The target is a bacterial TNase-like domain-containing protein.

Target sequence: MIGAVIMCLVVAASDADTVRCADGRRVRLAGISALERDGSCNSRPYCPAMRHKQAQPIAARLTLGRTIAFRVVGKSYDRDVGENKALRCALVQSGAAVEWPRYMRRYRLRGCGR

Starting antibody Fv, with heavy chain (HC) and light chain (LC) each numbered sequentially: VH: QVQLQQSGSEMARPGASVKLPCKASGDTSKNQIIHWVKQRHGHGPEWIGNIATEYGYANYAEKFKNKVTLTVDRSSRTVYMHLSRLTSEDSAVYYCTRNSGPVPFAYWGQGTSLTVSS VL: DILMTQTPLSLPVSLGDQASISCRSSQNLLDDYIPLVLEWYLQRPGQSPKLLIYKVSNRDSGVPDRFSGSGSGTDFTLKISRVEAEDLGIYYCFQIFDSTLTFGGGTKLEIK

Backbone model:
């Protein structure tokens, strides 16, 4: 599982850092954090300014109905942790999410810089 | 048992617009994706775009972005494909399809034959 | 742009023959990944396409075992071990690459 690439047809995007695939799999986007619906930030001091209400539609536009390749880098509860650099960086550049340094290091991810 | 109902044929003049229905029946599952596929006579299929029916979000192939709009009427469980500024190149069979799990084109409608002529 | 090239364009056969249809992706595939969305469809005259094979080699429900899919990288093959009349029609391969959905141009399986 870890190291495998999965193809996710995204059928739900309830927040900016997790999607649900048509096969029932849930994928947590690796190395980023978005604000919770109540505005709380689990990744302090690395918190996006964009509220859930604004961030979720951006993630939906980038993911819903698309088939996205994720490299599985870990597991978080009932979710696979999946990496796709183009998607991660699109979300970071939009302000919908921020990179979370602890998990960027844990999964050996390269940042969205040049 | 998923069934996708389409109109059999449509005729239009150049420059006009048409609205092609795709009505789903037999399965009330949420969070499904309806795709549209164009097939001109003697040619292979081309993906036009899709719509996530629960959310109303649509994606389009670049070739079709300025030609096609997808909408959904959740109360009637019908997706519509709107084609604008028709030309003879739009004459084709248009299929709607629906995913089954990760398979995007598991269920196919019978297709709508669109003829654009003056 | 990603092209899915099928060969041959036309494959005349006698009933009972073995048939082999090839599908090749032109470029821009992710390195070292086996495509998870590589499918084969059959379109009989006057009908919509029907799924035969998904994930390279898995037969859809009700598809006879005379159909088999194989391949990796950029090259994929559909084989029919003994052609029957119901197998005649146009075969299309299909792949998703980087969110781009692409069908092949088709291979017509027809009687000599």
């Amino acid at each position: 599982m870890i190291g495998a690439v999965i193809m996710c047809l995204v059928v739900a995007a309830s927040d900016a850092d997790t999607v649900r695939c048509a096969d029932g799999r849930r994928v947590r986007l690796a190395g980023i954090s978005a604000l919770e619906r109540d505005g709380s930030c689990n990744s302090r001091p690395y918190c996006p300014a964009m509220r859930h209400k604004q961030a979720q539609p951006i993630a939906a536009r980038l993911t819903l109905g698309r088939t996205i390749a994720f490299r599985v880098v870990g597991k978080s509860y009932d979710r696979d942790v999946g990496e796709n650099k183009a998607l991660r960086c699109a979300l970071v550049q939009s302000g919908a999410a921020v990179e979370w340094p602890r998990y960027m290091r844990r999964y050996r991810l390269r940042g969205c810089g040049r | 048992q998923v069934q996708l109902q389409q109109s059999g044929s449509e005729m239009a003049r150049p420059g006009a617009s048409v609205k092609l229905p795709c009505k789903a029946s037999g399965d009330t599952s949420k969070n499904q994706i309806i795709h549209w596929v164009k097939q001109r006579h003697g040619h292979g299929p081309e993906w036009i775009g899709n719509i996530a029916t629960e959310y109303g979000y649509a994606n389009y192939a670049e070739k079709f972005k300025n030609k096609v709009t997808l909408t959904v009427d959740r109360s009637s469980r019908t997706v519509y494909m709107h084609l604008s500024r028709l030309t003879s190149e739009d004459s084709a069979v248009y299929y709607c399809t629906r995913n089954s799990g990760p398979v995007p084109f598991a269920y196919w409608g019978q297709g709508t034959s669109l003829t654009v002529s003056s | 742009d990603i092209l899915m090239t099928q060969t041959p364009l036309s494959l005349p056969v006698s009933l009972g023959d073995q048939a082999s249809i090839s599908c090749r992706s032109s470029q821009n595939l992710l390195d070292d990944y086996i495509p998870l969305v590589l499918e084969w469809y059959l379109q009989r005259p006057g009908q919509s396409p029907k799924l035969l094979i998904y994930k390279v080699s898995n037969r859809d429900s009700g598809v006879p075992d005379r159909f088999s899919g194989s391949g990796s990288g950029t090259d994929f093959t559909l084989k029919i071990s003994r052609v029957e009349a119901e197998d005649l029609g146009i075969y299309y391969c299909f792949q998703i690459f980087d969110s781009t959905l692409t069908f092949g141009g088709g291979t017509k399986l027809e009687i000599k």

All structures and outcomes here are model predictions, and experiments might show something different.

## Trial 1: Aromatics across the heavy chain

What happens with HC Asn31→Tyr, Tyr55→Trp, Asn59→Tyr and Gly101→Trp together? Predicted binding is far weaker, so the starting design remains the current lead.

Originally, HC Asn31 rests against target Val11, HC Tyr55 covers target Ala12 and Leu64, and HC Gly101 grazes target Leu9, Ala22 and Asp23. HC Asn59 hydrogen-bonds to target Arg66 and the Leu64 backbone. The variant cannot be placed reliably on the target. The added bulk may not fit, but no single edit can be blamed.

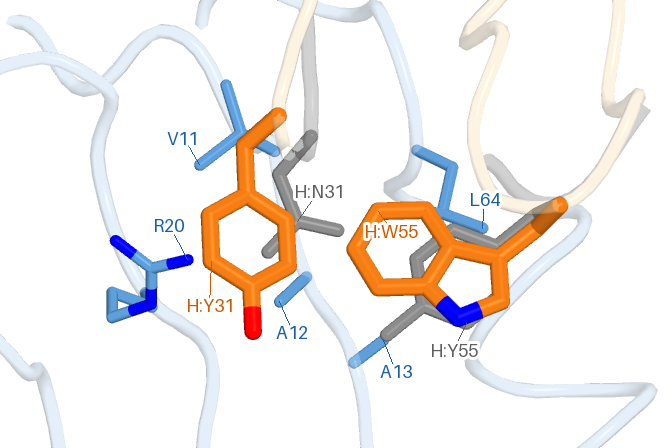
HC Tyr55→Trp and Asn31→Tyr, overlaid on the earlier pose near target Val11, Ala12, Arg20 and Leu64, with old side chains gray, new ones orange and target residues blue. Dashes in these pictures mark polar contacts in a single prediction; the text follows the consensus of the predictions, so the two can differ.

## Trial 2: CDR-H2 and CDR-H3

How do HC Tyr55→Leu, Tyr57→Ile, Asn59→Gln and Pro102→Arg fare? They are far inferior by the score and are dropped.

In the current lead, HC Tyr57 lies against Ala60 and Arg61 of a target helix and nearby Leu64, while HC Pro102 meets target Asp23. Arginine could in principle pair with that aspartate, but no dependable pose emerges. Removing two rings and lengthening the hydrogen-bonding side chain at HC 59 may disturb too much at once.

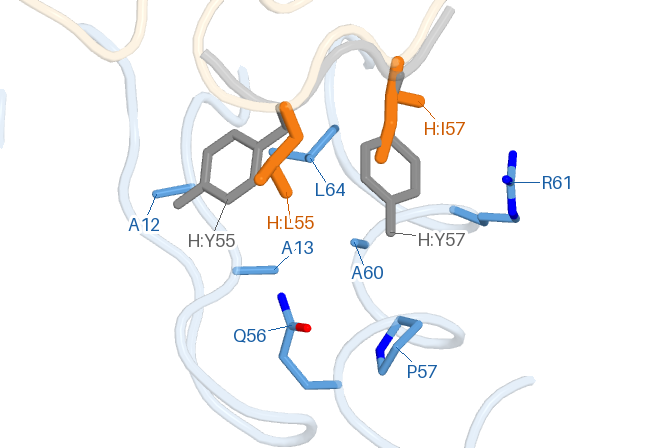
HC Tyr55→Leu and Tyr57→Ile beside target Ala12, Ala60, Arg61 and Leu64.

## Trial 3: One edit in each chain

What about HC Asn59→Leu with LC Leu30→Ser? The pair is expected to reduce affinity sharply, and the current lead stands.

LC Leu30, in CDR-L1, has no consistent target contact to lose. At HC 59, leucine is close to asparagine in size, but its side chain cannot hydrogen-bond. That makes it the likelier culprit, though the pose is too uncertain to tell.

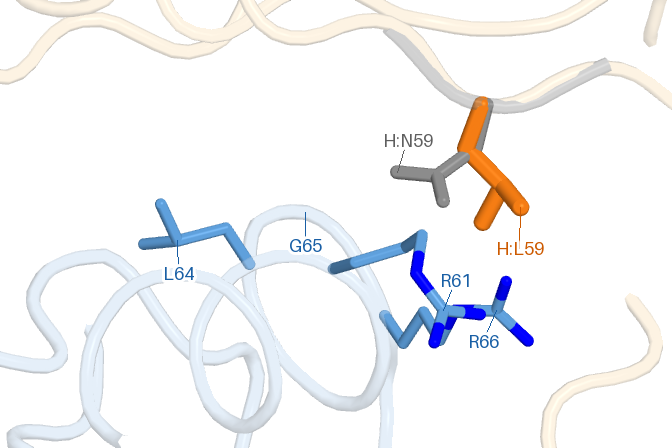
HC Asn59→Leu, overlaid on the earlier pose near target Leu64, Gly65 and Arg66.

## Trial 4: Two leucines

What do HC Ile33→Leu and Tyr55→Leu do? They are predicted to be strongly deleterious and are not kept.

HC Ile33, in CDR-H1, sits on Leu9 and Val11 of a target strand. Leucine is similarly hydrophobic but branches differently, and at HC 55 it lacks the flat ring that covers target Ala12 and Leu64. Shape may matter at either site, but again the variant has no trustworthy pose.

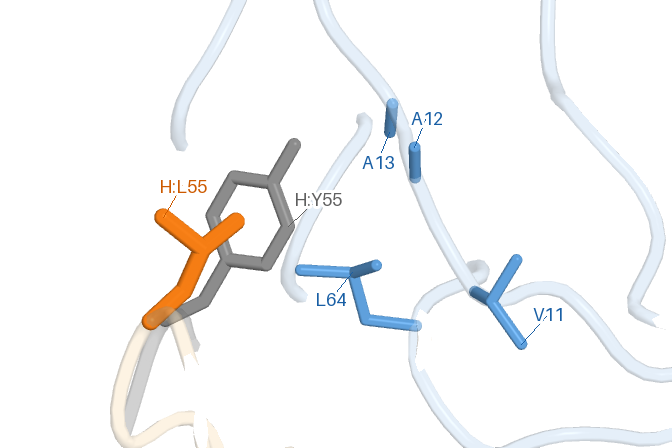
HC Tyr55→Leu, overlaid on the earlier pose near target Val11, Ala12, Ala13 and Leu64.

## Trial 5: CDR-L1

How does the binder respond to LC Asp31→Val and Tyr33→Asn? Predicted binding is stronger, and this variant becomes the current lead.

The contacts do not explain the gain. LC Tyr33 leaned on target Val5, whereas neither new residue touches the target steadily. Removing a charge near the target's hydrophobic Val5 and Met7 might help, but the edits are not tested separately.

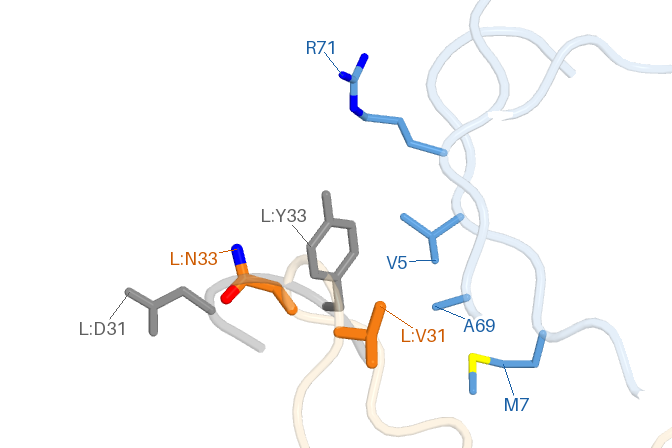
LC Tyr33→Asn and Asp31→Val near target Val5 and Met7.

## Trial 6: CDR-L3

Does LC Ser99→Ala matter? It is predicted to be neutral, so serine stays.

In the current lead, this serine only brushes target Arg66 and Thr67. Alanine still brushes Arg66, while LC Ile96 loses its contact with Thr67. The hydroxyl apparently contributes little here.

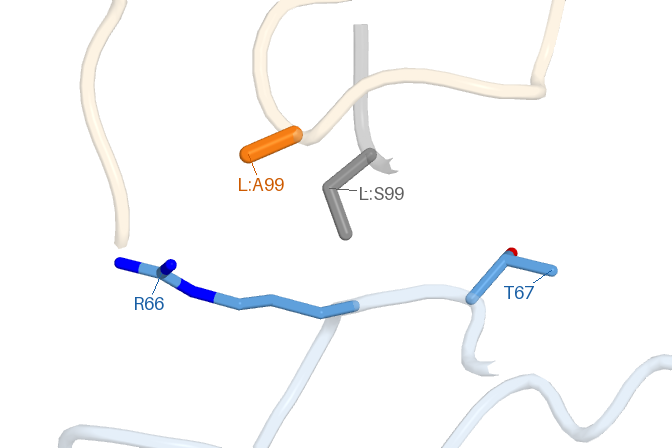
LC Ser99→Ala beside target Arg66 and Thr67.

## Trial 7: Beside the target helix

What does HC Tyr57→Val do alone? It is expected to enhance affinity and is carried forward.

In the current lead, the tyrosine contacts target Arg61 and Leu64. Valine keeps Leu64 and trades Arg61 for Ala60. A compact hydrophobic group may nestle better between those nonpolar side chains. The similar isoleucine in trial 2 came with other edits, so that result says little about this position.

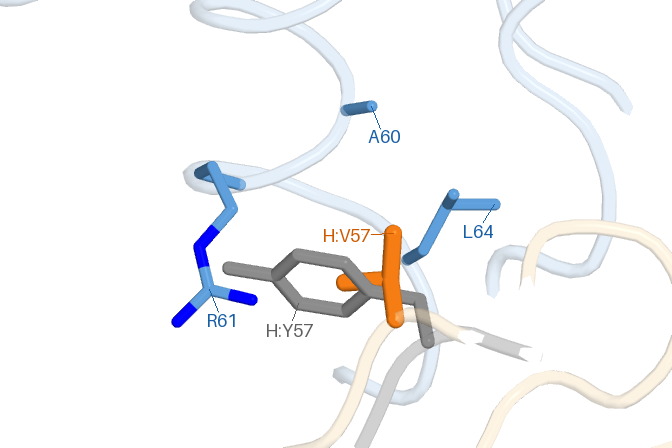
HC Tyr57→Val with target Ala60, Arg61 and Leu64.

## Trial 8: A ring in CDR-H3

And HC Gly101→Tyr? It is inferior by the score, so glycine stays for now.

Tyrosine turns a glancing approach into real packing against Ala22 and Asp23 in a target loop. Extra contact is evidently not enough. Perhaps CDR-H3, as it stands, needs glycine's flexibility or cannot easily house the ring.

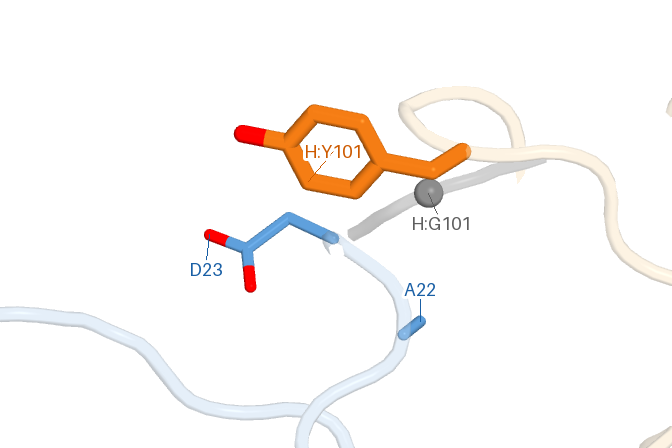
HC Gly101→Tyr beside target Ala22 and Asp23.

## Trial 9: A ring in CDR-H1

How does HC Asn31→Tyr perform by itself? The edit is predicted to be beneficial and joins the current lead.

Asparagine reached only target Val11. Tyrosine extends across Val11, Ala12 and Arg20, and its broad face plausibly suits both the nonpolar residues and arginine's long side chain. That seems to outweigh HC Val57 losing touch with target Ala60. This edit was also part of trial 1, a reminder that a combination can hide a useful change.

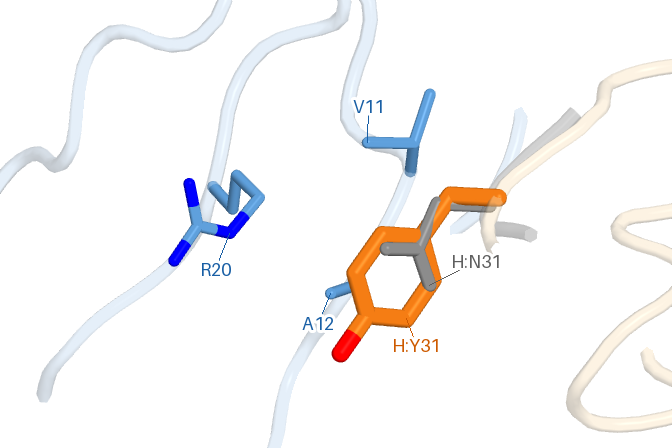
HC Asn31→Tyr with target Val11, Ala12 and Arg20.

## Trial 10: HC 101 in company

What if HC Gly101→Tyr comes with HC Val103→Ala, HC Pro104→Thr and LC Val37→Ala? The combination is superior by the score, and all four edits are kept.

HC Tyr101 again meets target Ala22 and Asp23, while HC 103 and 104 make no lasting target contact before or after. LC Ala37 barely reaches target Met7, which the valine pressed against.

Elsewhere, LC Val31 picks up target Met7, LC Asp32 picks up target Val5, and HC Val57 regains target Ala60. LC Pro35 leaves target Met7, and LC Ile96 leaves target Thr67. Smaller side chains and the removal of a proline may let the loops accommodate the ring, but the credit belongs to the set.

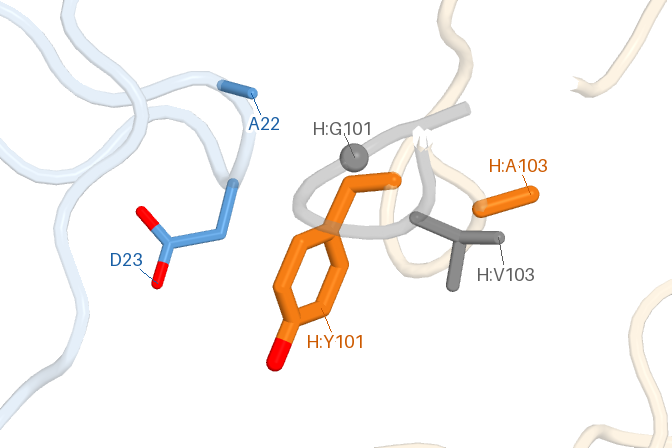
HC Gly101→Tyr and Val103→Ala near target Ala22 and Asp23.

## Trial 11: An amide at HC 101

What comes of HC Tyr101→Asn? Predicted binding is weaker, and tyrosine is retained.

Asparagine still contacts target Ala22 and Asp23, but HC Val57 slips off target Ala60 and LC Leu36 off target Val5. In this reshaped loop, the larger ring may help seat the whole binder.

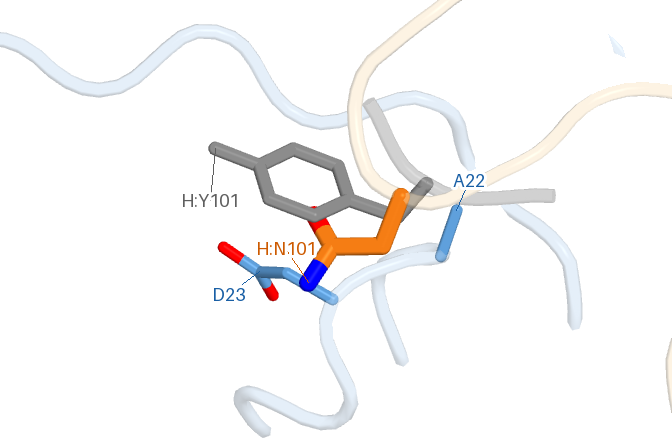
HC Tyr101→Asn beside target Ala22 and Asp23.

## Trial 12: Leucine for tyrosine

What about HC Tyr31→Leu with Tyr101→Leu? This pair is expected to reduce affinity, leaving the current lead unchanged.

HC Leu101 keeps its hold on target Ala22 and Asp23, and LC Ser99 gains contact with target Arg66. HC Leu31, however, loses target Val11, Ala12 and Arg20. That suggests hydrophobicity cannot replace the ring's reach, though either edit could contribute.

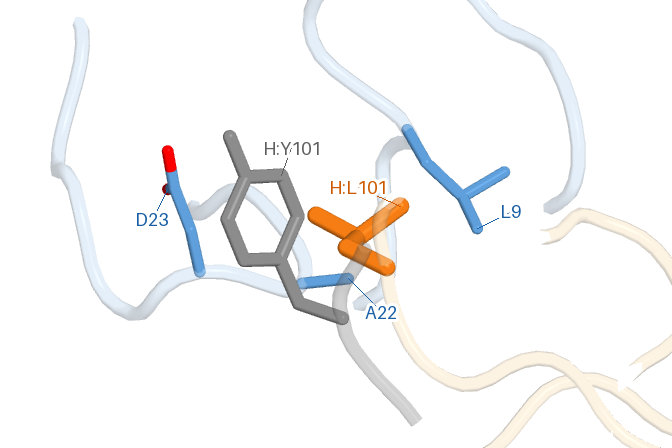
HC Tyr101→Leu near target Leu9, Ala22 and Asp23.

## Trial 13: Polar residues in both CDR1 loops

How do HC Tyr31→Asn and LC Leu36→Ser turn out? They are far inferior by the score and are discarded.

HC Asn31 retains only target Val11. LC Leu36 covered target Val5 and Met7, and the small, polar serine holds neither. HC Ile33 and Asn99 also lose target Leu9, and HC Tyr55 loses target Ala13. Together, the edits appear to loosen packing along this hydrophobic stretch.

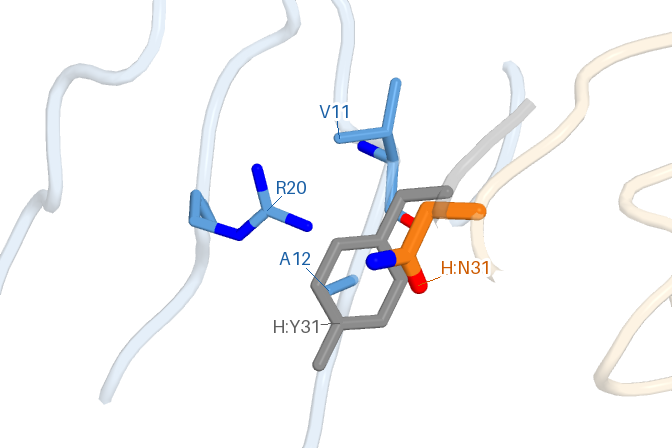
HC Tyr31→Asn with target Val11, Ala12 and Arg20.

## Trial 14: Glycine in CDR-H2

What is the effect of HC Asn59→Gly alone? Predicted binding is much weaker, so asparagine stays.

The hydrogen bonds to target Arg66 and the Leu64 backbone vanish, the binder shifts, and LC Leu36 loses target Val5. This isolated edit suggests that the amide anchors the pose. It also fits the poor results of the earlier combinations carrying tyrosine, glutamine or leucine here.

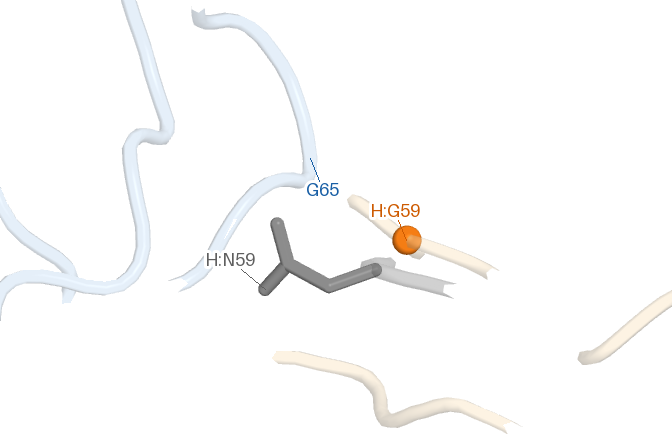
HC Asn59→Gly near target Gly65, with the old binder overlaid on the new pose.

## What this target wants

The best design comes from trial 10. It is far superior to the start by the score, with a confidently modelled interface. It carries HC Asn31→Tyr, Tyr57→Val, Gly101→Tyr, Val103→Ala and Pro104→Thr, plus LC Asp31→Val, Tyr33→Asn and Val37→Ala.

Final sequence: VH: QVQLQQSGSEMARPGASVKLPCKASGDTSKYQIIHWVKQRHGHGPEWIGNIATEYGVANYAEKFKNKVTLTVDRSSRTVYMHLSRLTSEDSAVYYCTRNSYPATFAYWGQGTSLTVSS VL: DILMTQTPLSLPVSLGDQASISCRSSQNLLVDNIPLALEWYLQRPGQSPKLLIYKVSNRDSGVPDRFSGSGSGTDFTLKISRVEAEDLGIYYCFQIFDSTLTFGGGTKLEIK

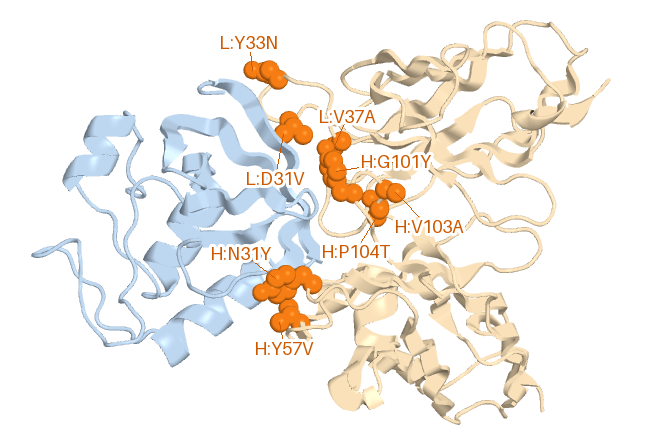
The final complex, with the target pale blue, the binder pale orange and side chains that differ from the start as orange spheres.

The predictions favor broad, largely hydrophobic coverage of the target strand from Val5 to Ala12. LC Val31, Ile34, Leu36 and Ile96 cover the Val5 and Met7 end, HC Ile33 sits on Leu9 and Val11, and an aromatic ring at HC 31 spans Val11, Ala12 and Arg20.

Around target Leu64, they favor a compact valine at HC 57 and the hydrogen-bonding asparagine at HC 59. HC Asn50, never edited, bonds to the target Gly65 backbone, and HC Tyr55 packs on target Ala12, Ala13 and Leu64 while bonding to the Ala13 backbone. Tyrosine at HC 101 is favored against target Ala22 and Asp23, but only in the design carrying its companion edits.

Above all, the predictions argue against replacing HC Asn59 or giving up the ring at HC 31. Variants that changed HC Ile33, HC Tyr55 or LC Leu36 also fared badly, although those edits were only tried in combination.